Minibinder edits against a carrier domain-containing protein

The target is a carrier domain-containing protein from Actinoalloteichus.

Target sequence: MTGRLAVEETRVLTEVIAVIAAACPRVDPEIDEIIMSTNLREDLAIASVELINVVGRLKMRYDDDVDFLDLVVGFQQCDIEALTVGSLVEYIVSKLAQEKH

Starting binder sequence: NNNKKKIRKIIMEMLILALILIPYLKEKKEKLKKKEGKEEEIKEAEEELEAIKKMLEEYKYFVKDDPELMEILESILEILNEN

The predicted pose of the binder on its target:
Amino acid sequence: MTGRLAVEETRVLTEVIAVIAAACPRVDPEIDEIIMSTNLREDLAIASVELINVVGRLKMRYDDDVDFLDLVVGFQQCDIEALTVGSLVEYIVSKLAQEKH
Amino acid sequence: NNNKKKIRKIIMEMLILALILIPYLKEKKEKLKKKEGKEEEIKEAEEELEAIKKMLEEYKYFVKDDPELMEILESILEILNEN
Repeated sequence: MTGRLAVEETRVLTEVIAVIAAACPRVDPEIDEIIMSTNLREDLAIASVELINVVGRLKMRYDDDVDFLDLVVGFQQCDIEALTVGSLVEYIVSKLAQEKH
Repeated sequence: NNNKKKIRKIIMEMLILALILIPYLKEKKEKLKKKEGKEEEIKEAEEELEAIKKMLEEYKYFVKDDPELMEILESILEILNEN
């Protein structure tokens, strides 16, 4: 990963952590160590309705710069229990790097 | 006007995720019923489905003036209430 992408990844990670803390009352980023490999369901105990709210809040924050439809549809093809904080961060960084948004 | 389109897109993506999660939770629940000693995990899946139902019912007030979103929301509730 280039230095520019690493800076963008760190910034997006910070924003995703803030969104998760806002949507999930039991998550405290000062106590819970939240990193790219942190599992949403196993490590943070995020319920399905909280995941829905996280995606909604991320869409609100990134607006037209990131379309979350492909991410959401992709959940049909992946194990939801395997989703990590990094899954969200990498998707967002990838979409922000694309010319068309 | 642009805020209304932005809010509509947010709600649509949230509804699509709910539509994906409901069958996933129902399938997880049915797989757990085939195993012994999984009563607590079944209860947790049922509670997650109920939480989604309550969220959708609350969203009815926010989408009542958008017939397309209301139709989608009610269709998701019908799927959720199927057994």

All structures and outcomes here are computed predictions, and none comes from an experiment.

The first candidate is M14F, and modeling suggests that it greatly loosens binding versus the starting sequence. Met14, on the binder's first helix, lies against target Ile52 and Gly56. The variant cannot be placed with confidence, perhaps because a rigid ring fits poorly where flexible methionine approaches the target helix.

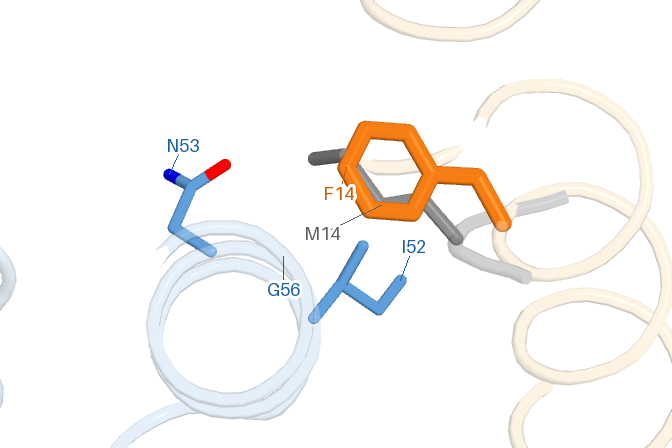
M14F beside target Ile52, Asn53 and Gly56, with the old side chain gray, the new one orange and target residues blue. The close-ups each come from a single predicted structure, whose polar contacts are dashed; some don't hold up in repeat predictions, and the text doesn't count them.

Y24F+L25M likely disfavors complex formation strongly. Binder Tyr24 contacts target Ile80 and hydrogen-bonds to Glu81, while binder Leu25 only grazes target Arg41 and Ser48. No reliable complex emerges. Losing the tyrosine hydroxyl is a plausible cause, but the two edits cannot be separated.

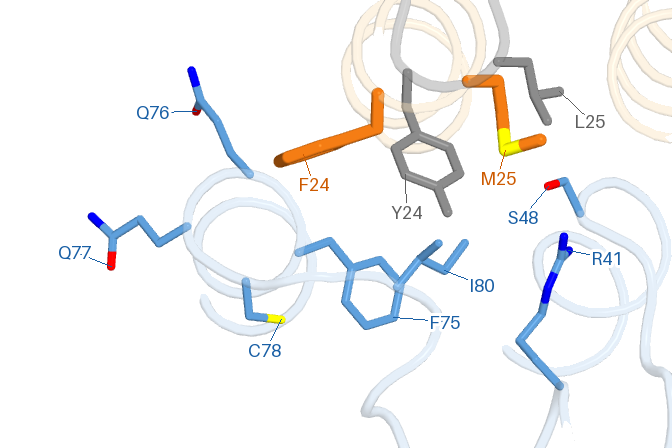
Y24F+L25M near target Arg41, Ser48 and Ile80.

L17P is evaluated for its effect on binding, and the prediction is very unfavorable. Binder Leu17 sits among target Leu51, Ile52, Val55, Val72 and Phe75. Proline would both underfill this hydrophobic patch and disturb the first helix, which may explain why the model finds no convincing placement.

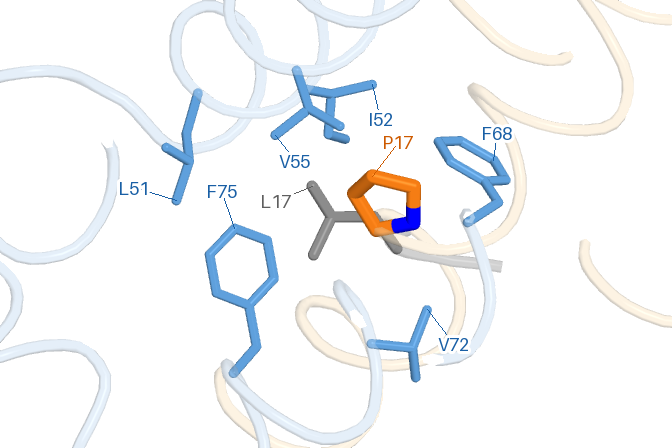
L17P among target Leu51, Ile52, Val55, Val72 and Phe75.

Candidate I20T+M55Q+Y59H shows a predicted loss in affinity. Binder Ile20 meets target Val72 and Gln76. On the binder's second helix, Met55 covers target Val49 and Ile52, and its neighbor Tyr59 brushes target Asn53. The new arrangement is uncertain, though making two hydrophobic contact residues polar may contribute.

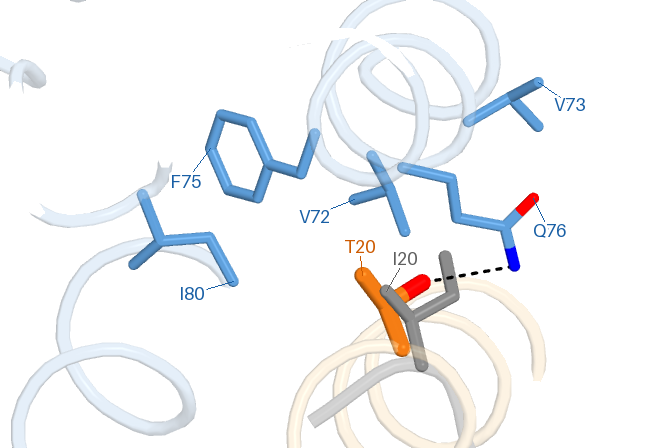
I20T near target Val72, Val73, Phe75 and Gln76.

For this binder, I10K+L17F is expected to hinder binding severely. Binder Ile10 rests against target Gly56, Lys59 and Met60, so lysine there would bring like charges together. Phenylalanine may also crowd the patch that holds binder Leu17. Without a dependable structure, both remain guesses.

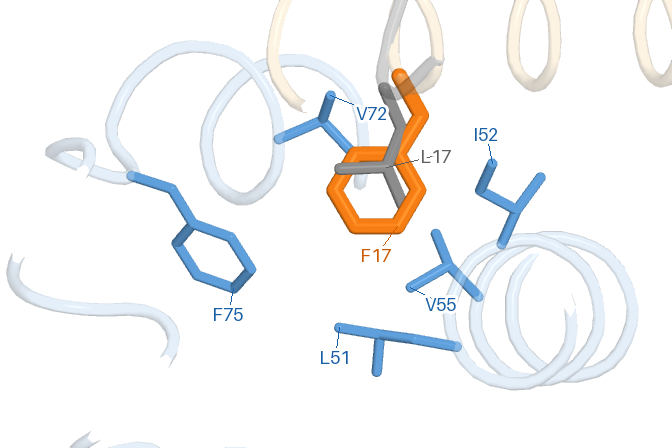
L17F among target Leu51, Ile52, Val55, Val72 and Phe75.

The E13N+L17K candidate is compared with the parent sequence, and its predicted binding is far worse. Binder Glu13 contacts target Phe68 and forms a salt bridge with Lys59. Asparagine gives up that charge pairing, while lysine would bury a charge in the hydrophobic patch. Either could explain the lack of a settled complex.

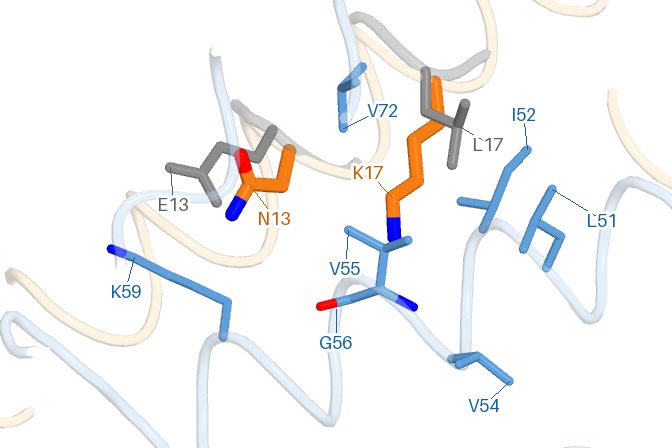
E13N+L17K laid onto the parent's pose, near target Ile52, Val55, Lys59 and Val72.

Modeling suggests that A51L+M55N loosens binding sharply. Binder Ala51 and Met55 both touch target Val49, and the methionine also reaches target Ile52. The variant's position is unresolved. Short, polar asparagine may cover this surface poorly, or leucine may fit awkwardly.

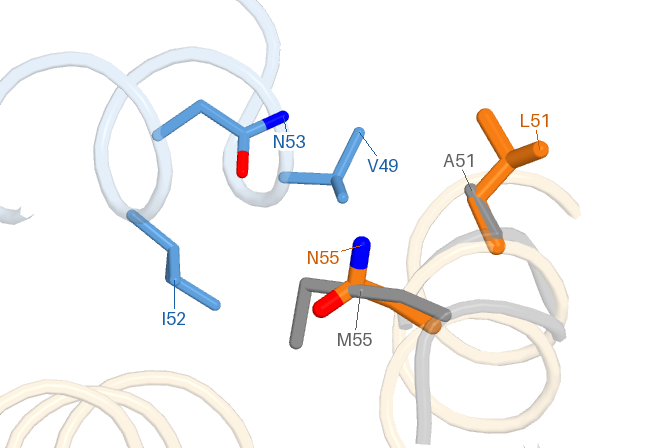
A51L+M55N near target Val49, Ile52 and Asn53.

K5E+A51Q likely favors complex formation. Binder position 5 has no stable target contact before or after, and Gln51 touches target Val49 as alanine did. The gains lie elsewhere: binder Lys6 forms a salt bridge with target Asp63, binder Ile16 reaches target Leu69, and binder Glu48 settles against target Ser48. This suggests a small shift in seating that cannot be assigned to either edit. Both enter the parent sequence.

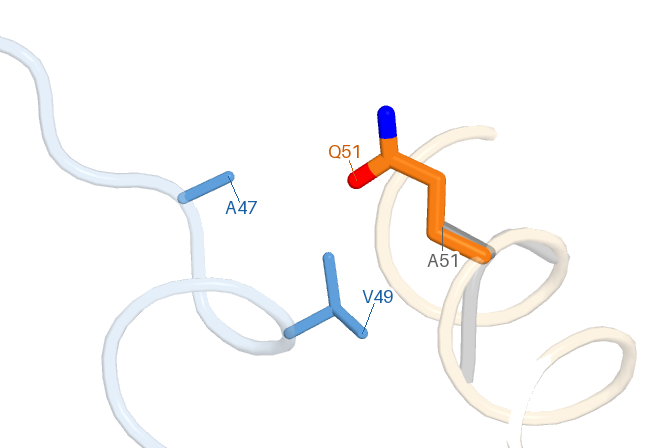
A51Q near target Ala47 and Val49.

M14V is evaluated against the new parent sequence, and the computed call is unfavorable. Binder Val14 keeps target Ile52 but loses Gly56, which binder Ile10 also stops touching. Binder Glu48 shifts its packing from target Ser48 to Ala47, and binder Leu21 gains target Ile80. Taken with M14F, this suggests that position 14 suits a long, flexible, unbranched side chain.

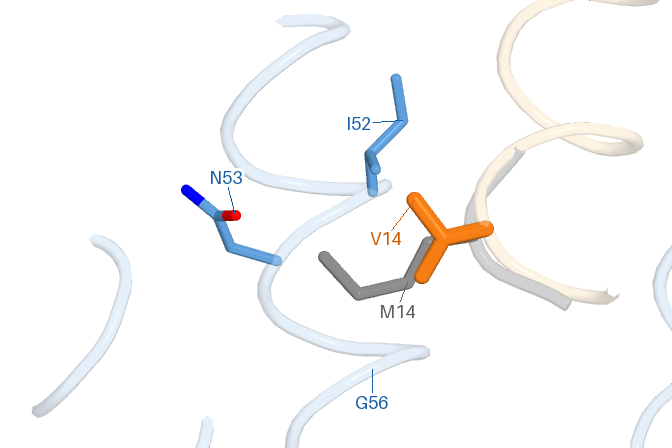
M14V beside target Ile52, Asn53 and Gly56.

Candidate I16T+L17F+L25A shows a large predicted loss in affinity. In the parent, binder Ile16 lies against target Leu69 and Val72, and binder Leu25 skims target Ser48. The edits trim hydrophobic surface while adding bulk at position 17. No clear binding mode appears, so their separate effects are unknown.

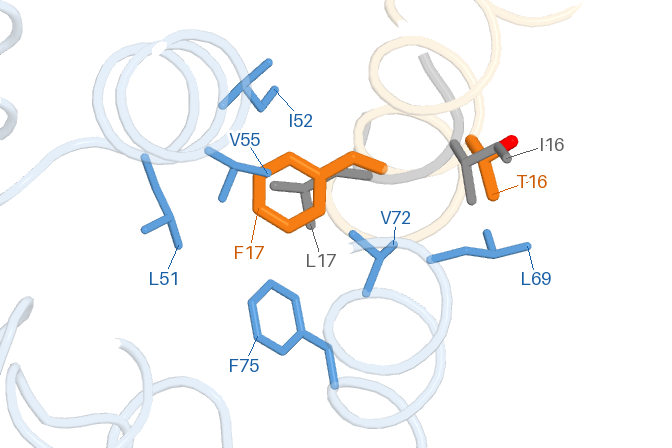
I16T and L17F near target Val55, Leu69, Val72 and Phe75.

For this binder, E48H is predicted to hinder binding greatly. Glu48, on the second helix, forms a salt bridge with target Arg41 and hydrogen-bonds to both the backbone and side chain of target Ser48. Histidine lacks the negative charge and probably cannot reproduce this network. The variant has no trustworthy placement.

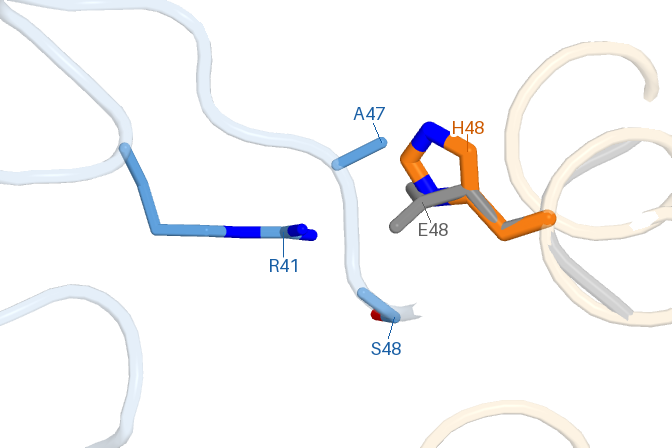
E48H laid onto the parent's pose, near target Arg41, Ala47 and Ser48.

Compared with the parent sequence, I10L+L17F+Y24V is predicted to bind far worse. It reshapes the side chain facing target Gly56 and removes the hydroxyl that bonds to target Glu81. As with the earlier candidates carrying binder Phe17, the complex is unresolved. That casts suspicion on the ring, though none of them isolates it.

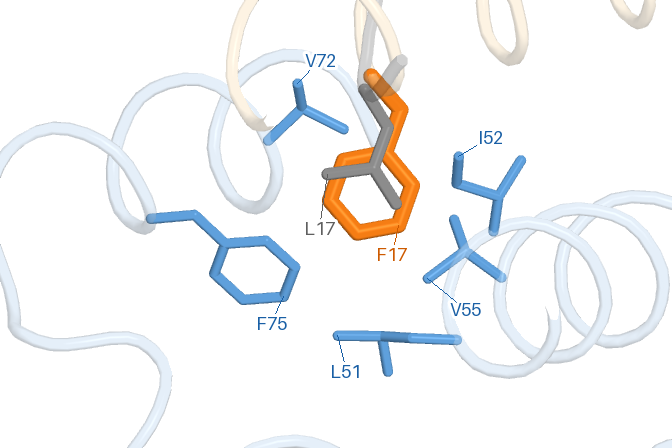
L17F with target Leu51, Ile52, Val55, Val72 and Phe75.

Modeling suggests that E48L greatly loosens binding. Leucine is close to glutamate in size, but its side chain can neither pair with target Arg41 nor hydrogen-bond to Ser48. The absence of a credible complex points to a need for polar chemistry here.

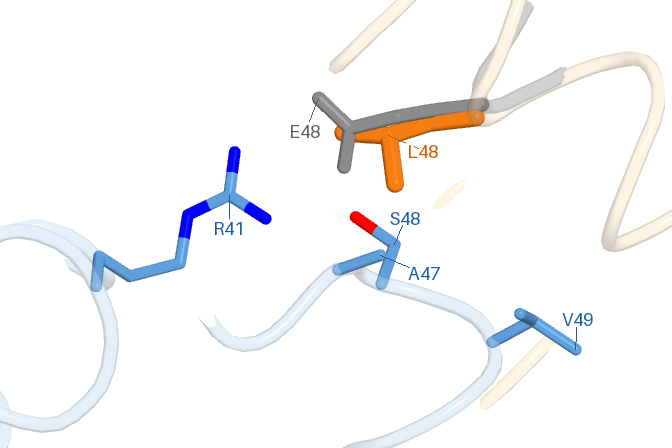
E48L laid onto the parent's pose, near target Arg41, Ser48 and Val49.

K9R+I20L+K28F likely disfavors complex formation strongly. Binder Lys9 and Lys28 form salt bridges with target Asp64 and Glu81, respectively, and binder Ile20 fits against target Val72, Phe75 and Gln76. Losing the charge at position 28 or changing the branching at 20 could matter, but the structure is too uncertain to tell.

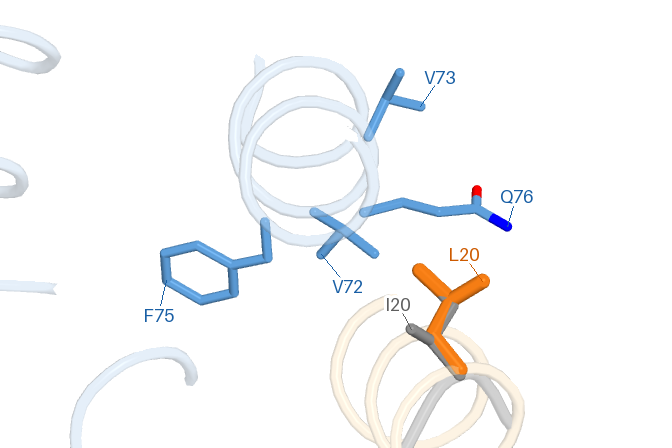
I20L near target Val72, Val73, Phe75 and Gln76.

I10V is evaluated for its effect on binding, and the prediction is favorable. Valine, one carbon smaller and still branched and hydrophobic, keeps the contacts with target Gly56, Lys59 and Met60. Binder Leu21 gains target Ile80, but it also does so in M14V, so the contacts do not fully explain the improvement. I10V joins the parent sequence.

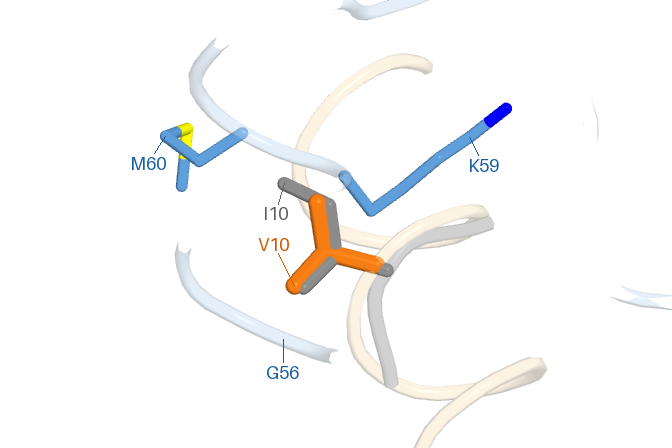
I10V beside target Gly56, Lys59 and Met60.

Candidate V10D shows a large computed loss in affinity. Binder Asp10 gains a salt bridge with target Lys59 but leaves Gly56 and Met60. Nearby, binder Lys6 loses its packing against target Asp63, binder Lys9 its bridge to target Asp64, and binder Glu13 its packing against target Phe68. New contacts from binder Met14 to target Val55 and binder Tyr24 to target Arg41 do not compensate. Hydrophobic fit seems to matter more here than a charge pair.

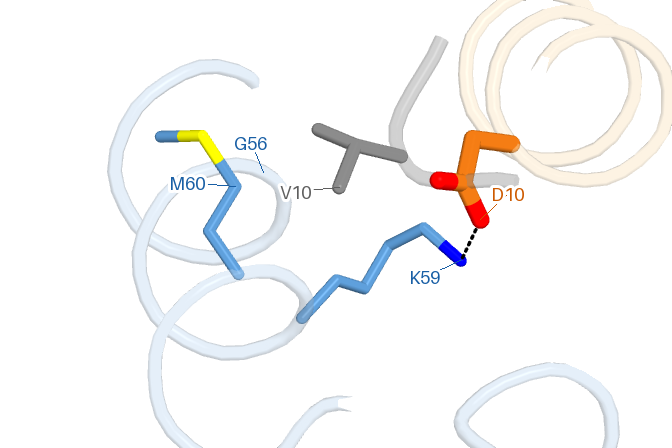
V10D beside target Gly56, Lys59 and Met60.

For this binder, L17A+E48A is expected to hinder binding severely. Alanine is probably too short to fill the patch around target Val55, and it offers no polar side chain to target Arg41 and Ser48. With both sites cut back, the model cannot place the binder reliably.

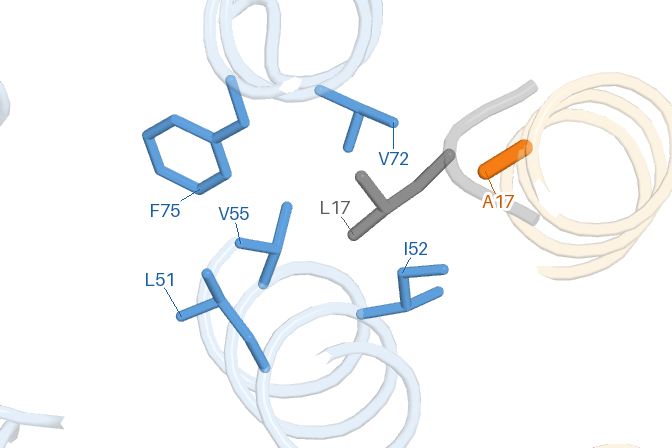
L17A among target Leu51, Ile52, Val55, Val72 and Phe75.

The E48M candidate is compared with the parent sequence, and its predicted binding is far worse. Methionine has reach and flexibility but no carboxylate for target Arg41 and Ser48. Like histidine and leucine, it yields no well-defined complex, suggesting that the acidic group is what counts.

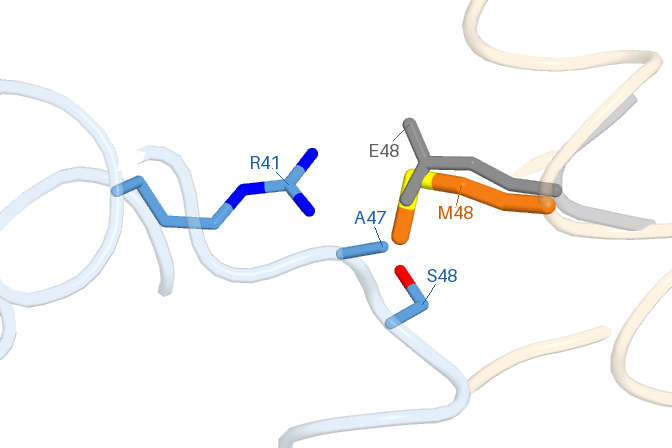
E48M laid onto the parent's pose, near target Arg41, Ala47 and Ser48.

The modeled complex suggests that K9R+E13V+I22V greatly tightens binding versus the parent sequence. Binder Val13 gives up glutamate's salt bridge to target Lys59 and hydrogen bond to the Phe68 backbone, but still touches both residues and adds target Leu69. It also removes a negative charge close to target Asp67. Binder Arg9 bridges to target Asp63 in place of Asp64, despite lying near the positive target Lys59. Binder position 22 has no lasting contact either way, and binder Ile20 shifts from target Val72 to Val73. More hydrophobic contact and less repulsion at position 13 may explain the gain, though no edit is isolated. All three are kept.

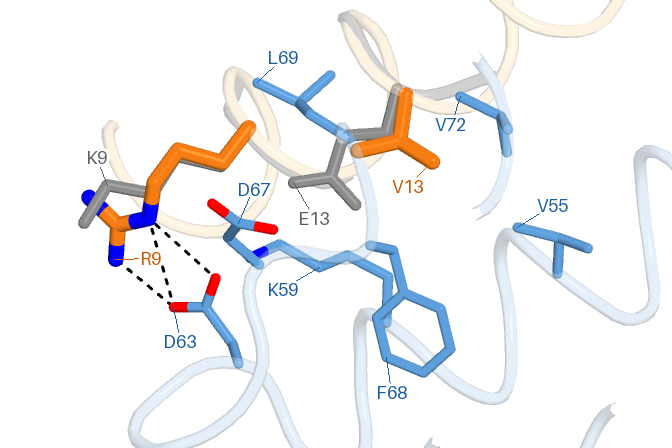
K9R and E13V near target Lys59, Asp63, Asp67, Phe68 and Leu69.

The best design overall carries K5E+K9R+I10V+E13V+I22V+A51Q. It is predicted to bind far better than the starting sequence, and its interface is modeled with confidence.

Final binder sequence: NNNKEKIRRVIMVMLILALILVPYLKEKKEKLKKKEGKEEEIKEAEEELEQIKKMLEEYKYFVKDDPELMEILESILEILNEN

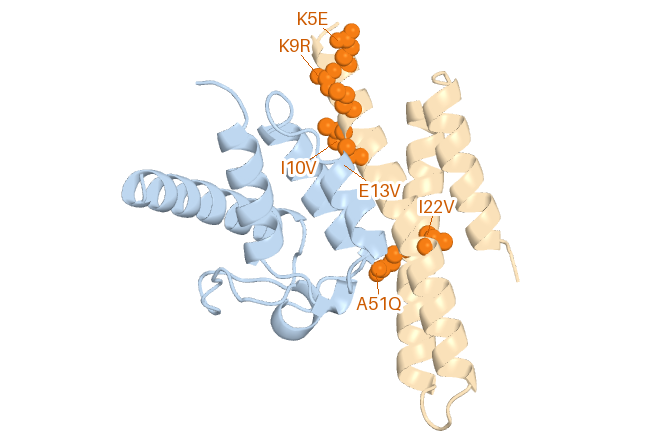
The final complex, with the target pale blue, the binder pale orange and side chains that differ from the start as orange spheres.

The predictions favor a binder whose first helix presents a largely aliphatic face. Leu17 fills the patch formed by target Leu51, Ile52, Val55, Val72 and Phe75. Around it, the binder supplies a small Val10, a flexible Met14, and Val13, Ile16, Ile20 and Leu21. On the second helix, binder Gln51, Ile52 and Met55 cover target Val49 and Ile52.

Polar contacts flank this face. The best supported is binder Glu48, whose carboxylate engages target Arg41 and Ser48. Binder Tyr24 and Lys28 offer a hydroxyl and a positive charge to target Glu81, while binder Lys6 and Arg9 meet target Asp63 at the other end.

In the predictions, single edits argue against replacing Glu48 with an uncharged residue, and against aspartate at binder position 10, phenylalanine or valine at 14, and proline at 17. Combined edits suggest, less firmly, avoiding aromatic, charged or very small residues at 17, polar residues at 16, 20 and 55, and loss of the groups that pair with target Glu81.